# Editing a minibinder against a Halovivax DUF7344 protein

The starting design was a 63-residue minibinder with three helices, set against a DUF7344 domain-containing protein from Halovivax. Every structure and binding outcome here was predicted by computer, and none was measured.

Target sequence: MATPIDTTEACELLSDPLRRSVLELFRDRAVWPIDELAVELVDRDGTAPSAAGSSATAERTQIELVHNHIPRLVDHGVLEWDSRSGDVVRSDGFDALDRIAELAPDDRQPTVATLTDGN

Starting design: MSEREKEDMYYESVRSLARSKRYSEEQIRRALAEVLEENEPDPAVRKRRFRDYMRVLRVFRAQ

Predicted complex (target, then binder):
Amino acid sequence: MATPIDTTEACELLSDPLRRSVLELFRDRAVWPIDELAVELVDRDGTAPSAAGSSATAERTQIELVHNHIPRLVDHGVLEWDSRSGDVVRSDGFDALDRIAELAPDDRQPTVATLTDGN
Amino acid sequence: MSEREKEDMYYESVRSLARSKRYSEEQIRRALAEVLEENEPDPAVRKRRFRDYMRVLRVFRAQ
């Protein structure tokens, strides 16, 4: 059983817009090859390619994921990396972090109270 | 993640970039340099990782 994410750590994980976009993608699909993940992140950022001041190129995004984002998410039990396939996989800690992300989105999301049943 | 797992992820990522014909060697080199500059504060580590990444890239592009 994964250790619960500390509130401070959750805020740090969610402070980066690229990490938030990664979580959104893993809501829909539990397994992503790292290269497909990077391409999809760039494709969905089509209106603001310089979000968070970064270049919106897939090669840069993939390198950034590998160096900064995937290892942190794996260390907190949110994702796993499968070295045999090269896939990134949703793990046990994902739901807890995703619930926090939905409570405090970048944009206001007036959501029906199906996922925001409180503390 | 163990250090071994992180290294495996590094090398798999560079292999996938090299095999993808979407990106020139210069695009990959520039992106590697930029990400390492922004995210690895130790210059000796930056140089070593950049060199290792470029070695992998060159091997796959030479094939």

The binder lay mainly along a helical stretch of the target, from Ala58 to Asp75. Its first helix placed Met9 among the target's Val66, Ile70, Pro71 and Trp81, set Tyr10 against the target's Val66 and His67, and hydrogen-bonded through Ser13 to the target's Gln62. Leu17 of that helix, with Leu32 and Val35 of the second, covered the target's Ile63, while the binder's Glu34 and Glu38 formed salt bridges with the target's Arg60. From the third helix, Tyr53 hydrogen-bonded to the target's His67.

All edits were in the binder. Each mutant was made from, and compared with, the best design at that point, called the parent sequence.

## 1. p.Glu12Gln/p.Lys21Gly

The p.Glu12Gln/p.Lys21Gly mutant was a better predicted binder. In the first helix, Gln12 rested against the target's Trp81 as glutamate had, and added a hydrogen bond to the backbone of the target's Ser83. An amide can donate such a bond, whereas a charged carboxylate cannot. Loop position 21 had no lasting hold on the target as lysine or glycine. This comparison could not separate the edits, and both were carried forward.

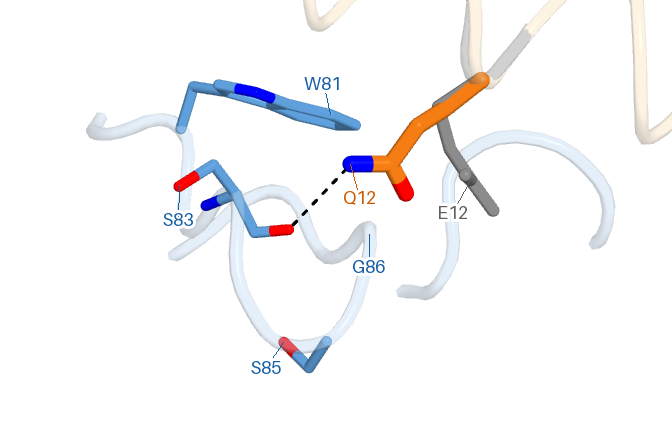
Close-up of p.Glu12Gln with target Trp81, Ser83, Ser85 and Gly86, showing the old side chain in gray, the new one in orange and the target's residues in blue. These views use one predicted model apiece and draw its polar contacts as dashes; the discussion ignores those that don't recur across predictions.

## 2. p.Tyr10Leu

The p.Tyr10Leu edit was predicted to diminish binding. From the first helix, tyrosine had spanned the target's Val66 and His67, but leucine reached only Val66. A long, flat aromatic ring probably suited the histidine better than a shorter aliphatic side chain did. Tyr10 stayed.

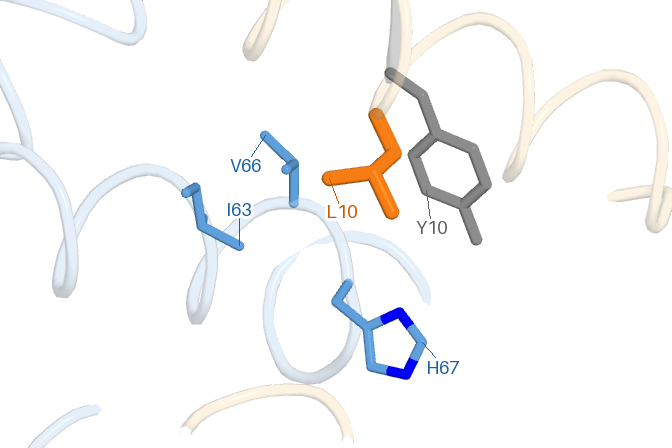
Close-up of p.Tyr10Leu with target Ile63, Val66 and His67.

## 3. p.Ser13Leu/p.Val35Leu

Together, p.Ser13Leu/p.Val35Leu were predicted to be very harmful. Ser13 had hydrogen-bonded to the target's Gln62 and touched its Val66, while Val35 had lain against its Ile63 and Glu64. The binder now adopted another pose, with neither leucine consistently meeting the target. Extra bulk may have crowded the interface at either position, and both edits were dropped.

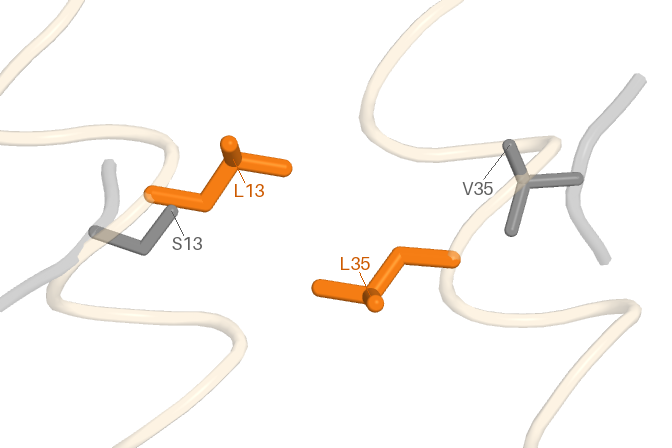
Close-up of p.Ser13Leu/p.Val35Leu, with the old binder overlaid on the new pose and no target residue near enough to draw.

## 4. p.Met9Trp

With p.Met9Trp, the design became a far poorer predicted binder. The flexible methionine had nestled among the target's Val66, Ile70, Pro71 and Trp81, whereas the tryptophan mutant could not be placed reliably at all. The large, rigid indole was probably too much for this hydrophobic patch, and Met9 was retained.

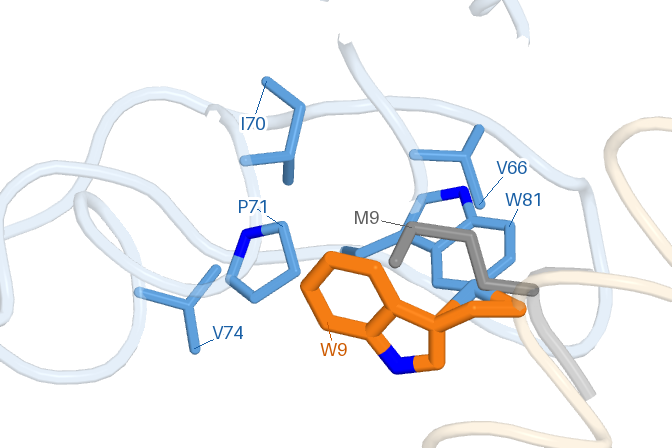
Close-up of p.Met9Trp with target Val66, Ile70, Pro71, Val74 and Trp81.

## 5. p.Ala31Trp/p.Glu34Tyr

The edits p.Ala31Trp/p.Glu34Tyr were predicted to diminish binding sharply. Both sat in the second helix, where Ala31 had touched the target's Arg60 and Glu34 had paired with its charge. The mutant's position on the target was uncertain. Crowding, the missing negative charge or both could have been responsible, and neither edit was kept.

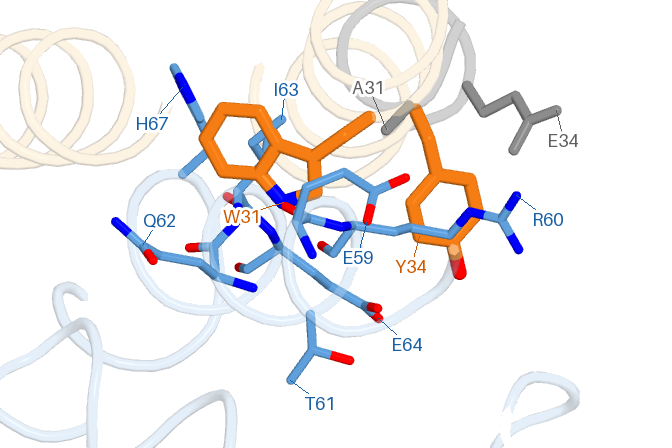
Close-up of p.Ala31Trp/p.Glu34Tyr, overlaid on the earlier pose, with target residues including Glu59, Arg60, Ile63 and Glu64.

## 6. p.Arg49Phe

The p.Arg49Phe edit was predicted to boost binding. This third-helix position only grazed the target's His67, before and after. Elsewhere, however, the binder's Tyr10 gained a hydrogen bond to that histidine, and its Ser16 gained one to the target's Gln62. The phenyl ring may have acted indirectly, by settling the binder's helices. Phe49 joined the parent sequence.

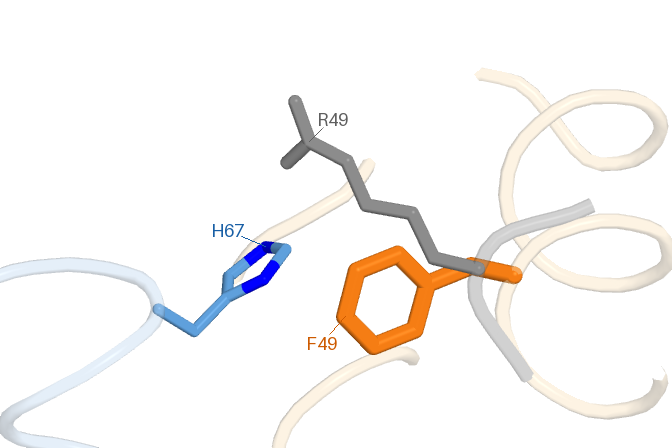
Close-up of p.Arg49Phe with target His67.

## 7. p.Arg22Phe/p.Leu36Ser

The p.Arg22Phe/p.Leu36Ser mutant was a much poorer predicted binder. Loop position 22 lost its faint contact with the target's Val39, while position 36 in the second helix still skimmed the target's His67. The binder's Tyr23 gained contact with the target's Ser55, including a hydrogen bond to its backbone, and the binder's Ala31 left the target's Arg60. These shifts hardly explained so large a loss, though replacing a leucine with serine might have loosened the binder's core. The pair was discarded.

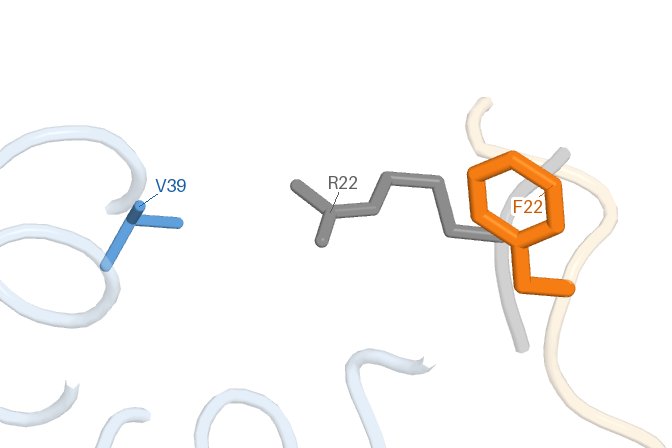
Close-up of p.Arg22Phe with target Val39.

## 8. p.Phe49Thr

On its own, p.Phe49Thr was predicted to be strongly harmful. Threonine lost phenylalanine's slight contact with the target's His67, and the binder's Glu40 came to rest against that histidine. A small, branched, polar residue may have supported the third helix less well, but the contacts did not settle the reason. Phe49 remained.

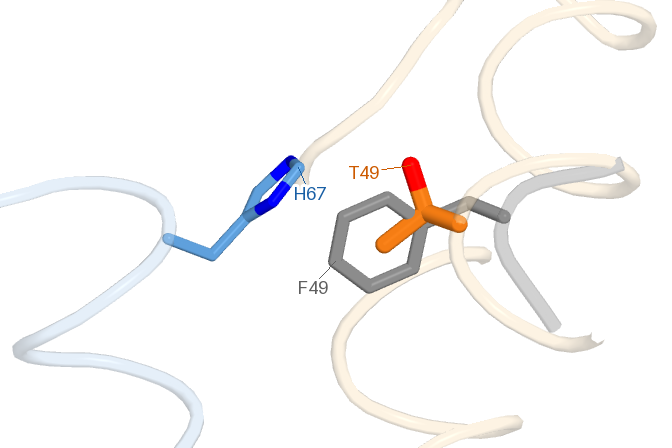
Close-up of p.Phe49Thr with target His67.

## 9. p.Gln12Glu

The reversion p.Gln12Glu was predicted to diminish binding greatly. Glutamate still lay against the target's Trp81 but lost the hydrogen bond to the backbone of its Ser83. The binder's Asp8 also traded a hydrogen bond to that tryptophan for simple contact. Because Gly21 was unchanged, this mutant isolated the value of Gln12, probably as a neutral hydrogen-bond donor, and glutamine stayed.

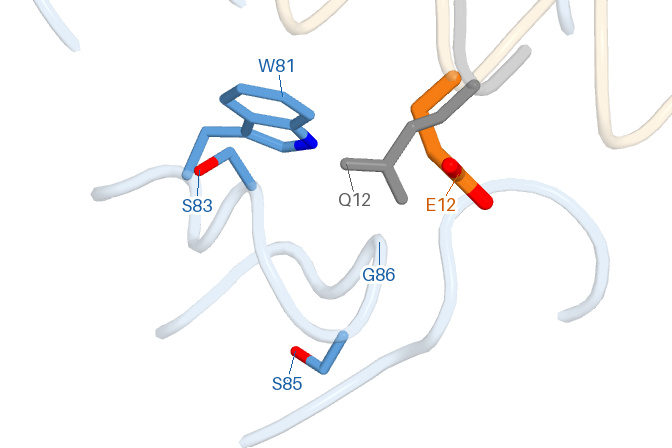
Close-up of p.Gln12Glu with target Trp81, Ser83, Ser85 and Gly86.

## 10. p.Ser13Asn/p.Gln27Glu

Combining p.Ser13Asn/p.Gln27Glu gave a far poorer predicted binder. Asn13 still hydrogen-bonded to the target's Gln62 and now touched its Val66, but serine's backbone-mediated bond was gone. In the second helix, Glu27 remained at the edge of the target's Glu59, now with a matching charge. The binder's Glu38 also neared the target's Glu64, and its Asp8 lost the bond to the target's Trp81. Altered geometry and repulsion may both have contributed. Neither edit was carried forward.

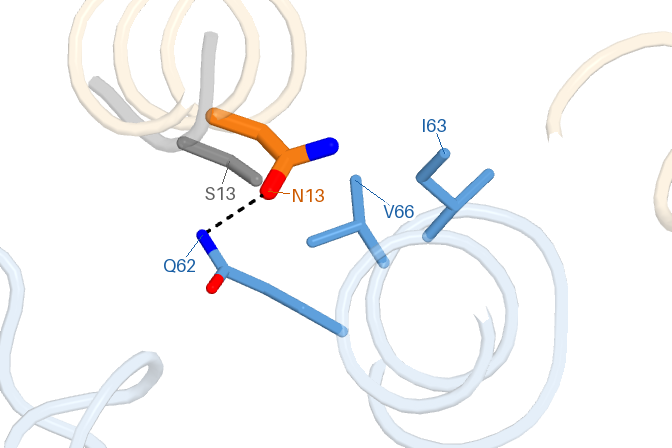
Close-up of p.Ser13Asn with target Gln62, Ile63 and Val66.

## 11. p.Tyr10Ile/p.Arg22Lys

The p.Tyr10Ile/p.Arg22Lys pair was predicted to be very harmful. Isoleucine kept the target's Val66 but lost both contact and hydrogen bonding with its His67, and Lys22 no longer brushed the target's Val39. The binder's Leu36 and Glu40 engaged that histidine instead, while its Ser16 let go of the target's Gln62. The earlier leucine result made position 10 the likelier cause, though this pair could not prove it. Both edits were dropped.

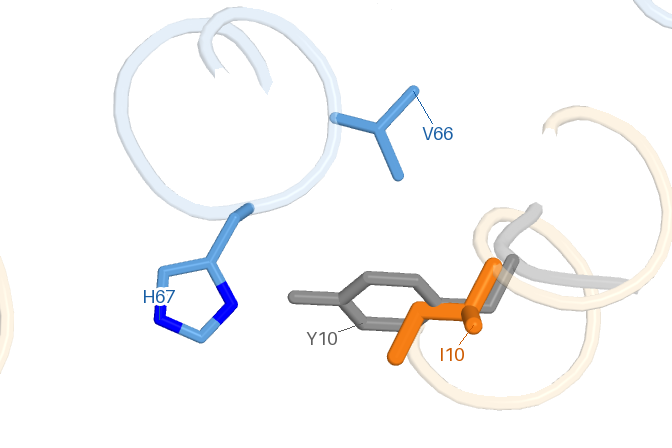
Close-up of p.Tyr10Ile with target Val66 and His67.

## 12. p.Glu38Asp

The p.Glu38Asp edit was predicted to be harmless, leaving binding about the same. The shorter acid still formed a salt bridge from the second helix to the target's Arg60, whose flexible side chain could presumably adjust. The binder's Tyr53 also settled against the target's Ile63. With no clear gain, the parent sequence kept Glu38.

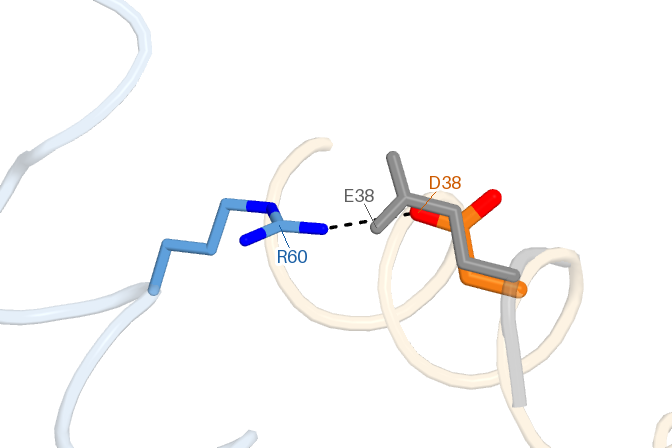
Close-up of p.Glu38Asp with target Arg60.

## 13. p.Tyr53Phe

Removing a hydroxyl through p.Tyr53Phe was predicted to diminish binding severely. In the parent sequence, this third-helix tyrosine only skimmed the target's Ile63, and phenylalanine actually made fuller contact with it. The contacts therefore did not explain the loss. The hydroxyl had bonded to the target's His67 in the starting design, but no longer did so in this parent. Tyr53 was retained.

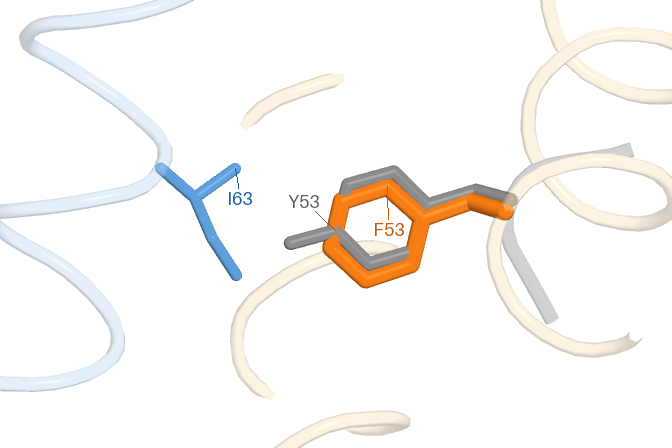
Close-up of p.Tyr53Phe with target Ile63.

## 14. p.Gln27Arg

With p.Gln27Arg, predicted binding was essentially unchanged. Arginine turned a marginal contact with the target's Glu59 into a salt bridge. An ion pair at the rim of an interface competes with water, which may be why this one added so little. The edit was not adopted.

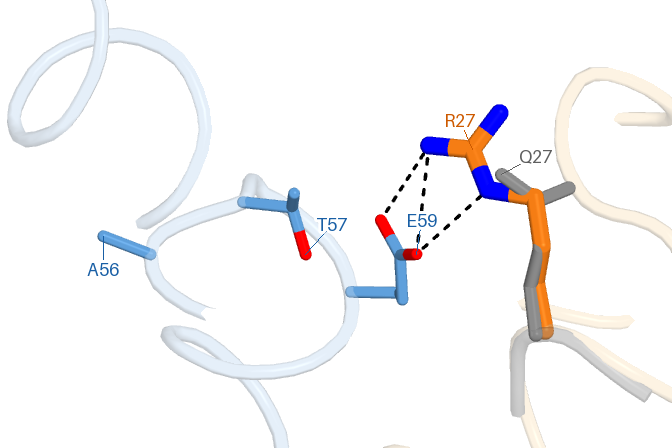
Close-up of p.Gln27Arg with target Ala56, Thr57 and Glu59.

## 15. p.Ser13Ala

The p.Ser13Ala mutant was a much poorer predicted binder. Alanine kept the backbone-mediated bond to the target's Gln62 and touched its Val66, but had no hydroxyl for the side-chain bond. New contacts from the binder's Tyr10 and Glu40, to the target's Ile63 and His67 respectively, did not compensate. Small size alone seemed insufficient here, and Ser13 stayed.

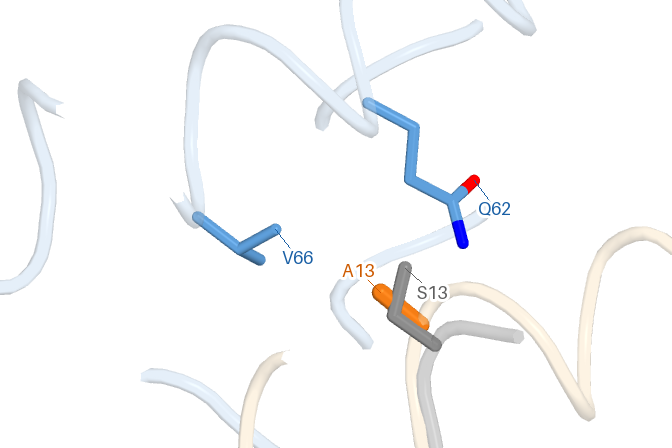
Close-up of p.Ser13Ala with target Gln62 and Val66.

## 16. p.Glu5Asp/p.Phe49Lys

The edits p.Glu5Asp/p.Phe49Lys were predicted to be strongly harmful. Position 5 in the first helix still just reached the target's Trp81, as position 49 did its His67. However, the binder's Tyr10 lost its hydrogen bond to that histidine, its Ala31 left the target's Glu59, and its Glu38 approached the like-charged target Glu64. This fitted an indirect role for Phe49, although Asp5 could have shared the blame. Neither edit was kept.

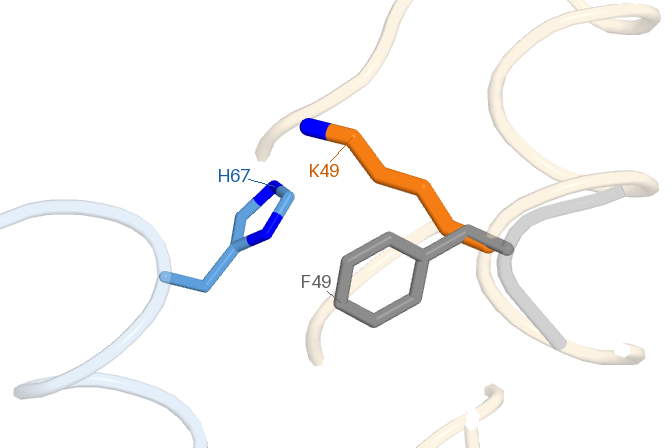
Close-up of p.Phe49Lys with target His67.

## 17. p.Lys6Arg/p.Arg61Met

The edits p.Lys6Arg/p.Arg61Met were predicted to be helpful. In the first helix, lysine had only grazed the target's Pro71, whereas arginine lay against it, perhaps helped by its broad, flat guanidinium group. Position 61 in the third helix made no persistent target contact in either form. Arg6 offered the visible explanation, but it was never tested alone, and both edits entered the parent sequence.

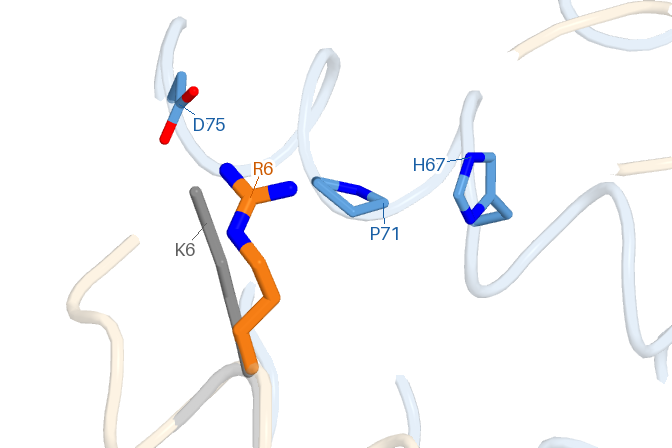
Close-up of p.Lys6Arg with target His67, Pro71 and Asp75.

## 18. p.Ser13Glu/p.Leu32Met

With p.Ser13Glu/p.Leu32Met, the design was a far poorer predicted binder. Ser13 had engaged the target's Gln62 and Val66, and Leu32 in the second helix had covered its Ile63. The binder shifted to a different pose in which neither new residue held the target. A larger, charged side chain probably fitted position 13 badly, though the methionine's share was unknown. Both edits were discarded.

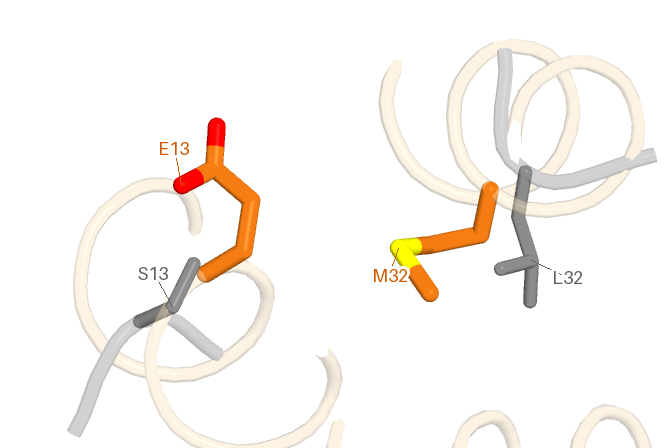
Close-up of p.Ser13Glu/p.Leu32Met, with the old binder overlaid on the new pose and no target residue near enough to draw.

## 19. p.Asp8Glu/p.Ser13Ala

The p.Asp8Glu/p.Ser13Ala pair was predicted to diminish binding. In the first helix, Glu8 touched the target's Trp81 without aspartate's hydrogen bond. Ala13 kept the target's Val66, but both it and the binder's Ser16 lost their bonds to the target's Gln62. The binder's Met9 and Tyr10 gained contacts with the target's Ile34 and Ile63, respectively. The setback was milder than with alanine alone, but the parent sequence had changed too, so Glu8 could not be credited. Neither edit was adopted.

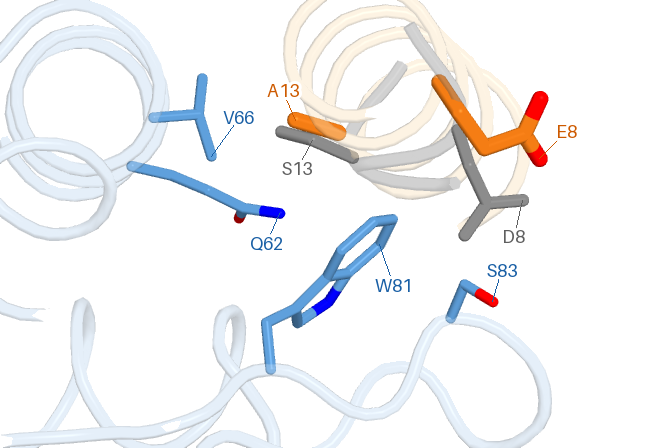
Close-up of p.Asp8Glu/p.Ser13Ala with target Gln62, Val66, Trp81 and Ser83.

## The resulting design

The best design was mutant 17, carrying p.Lys6Arg/p.Glu12Gln/p.Lys21Gly/p.Arg49Phe/p.Arg61Met. It was a far better predicted binder than the starting design, and its interface was modelled with confidence.

Final sequence: MSEREREDMYYQSVRSLARSGRYSEEQIRRALAEVLEENEPDPAVRKRFFRDYMRVLRVFMAQ

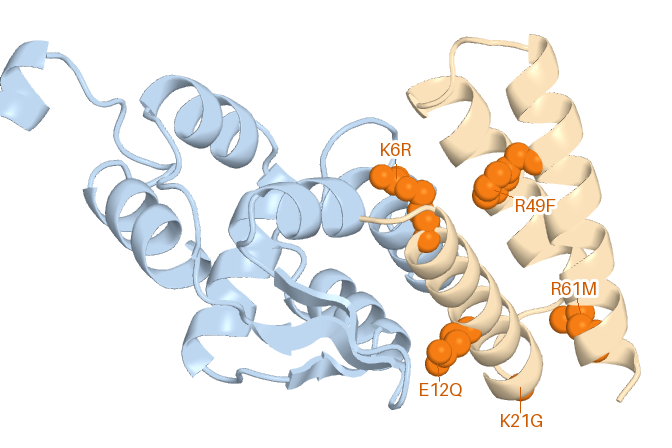
The whole final complex, with the target in pale blue, the binder in pale orange and the side chains that differ from the start as orange spheres.

## What the predictions favored

On the binder's first helix, the predictions favored a flexible hydrophobic Met9 among the target's Val66, Ile70, Pro71 and Trp81, and an aromatic, hydrogen-bonding Tyr10 at its His67. They also favored a neutral amide at position 12 for the backbone of the target's Ser83, and a small hydroxyl-bearing Ser13 for its Gln62. Arg6 against the target's Pro71 was promising, though its effect was not isolated.

The best design covered the target's Ile63 with the aliphatic Leu17, Leu32 and Val35, and met its Arg60 with acids at binder positions 34 and 38, the latter tolerating either length. In the third helix, Phe49 and Tyr53 were preferred despite little direct contact.

The predictions argued against tryptophan at binder position 9, aliphatic residues at 10, glutamate at 12 and phenylalanine at 53, as well as threonine at 49 and paired aromatics at 31 and 34. Every mutant that replaced Ser13 fared worse, and an extra salt bridge to the target's Glu59 brought no clear predicted benefit.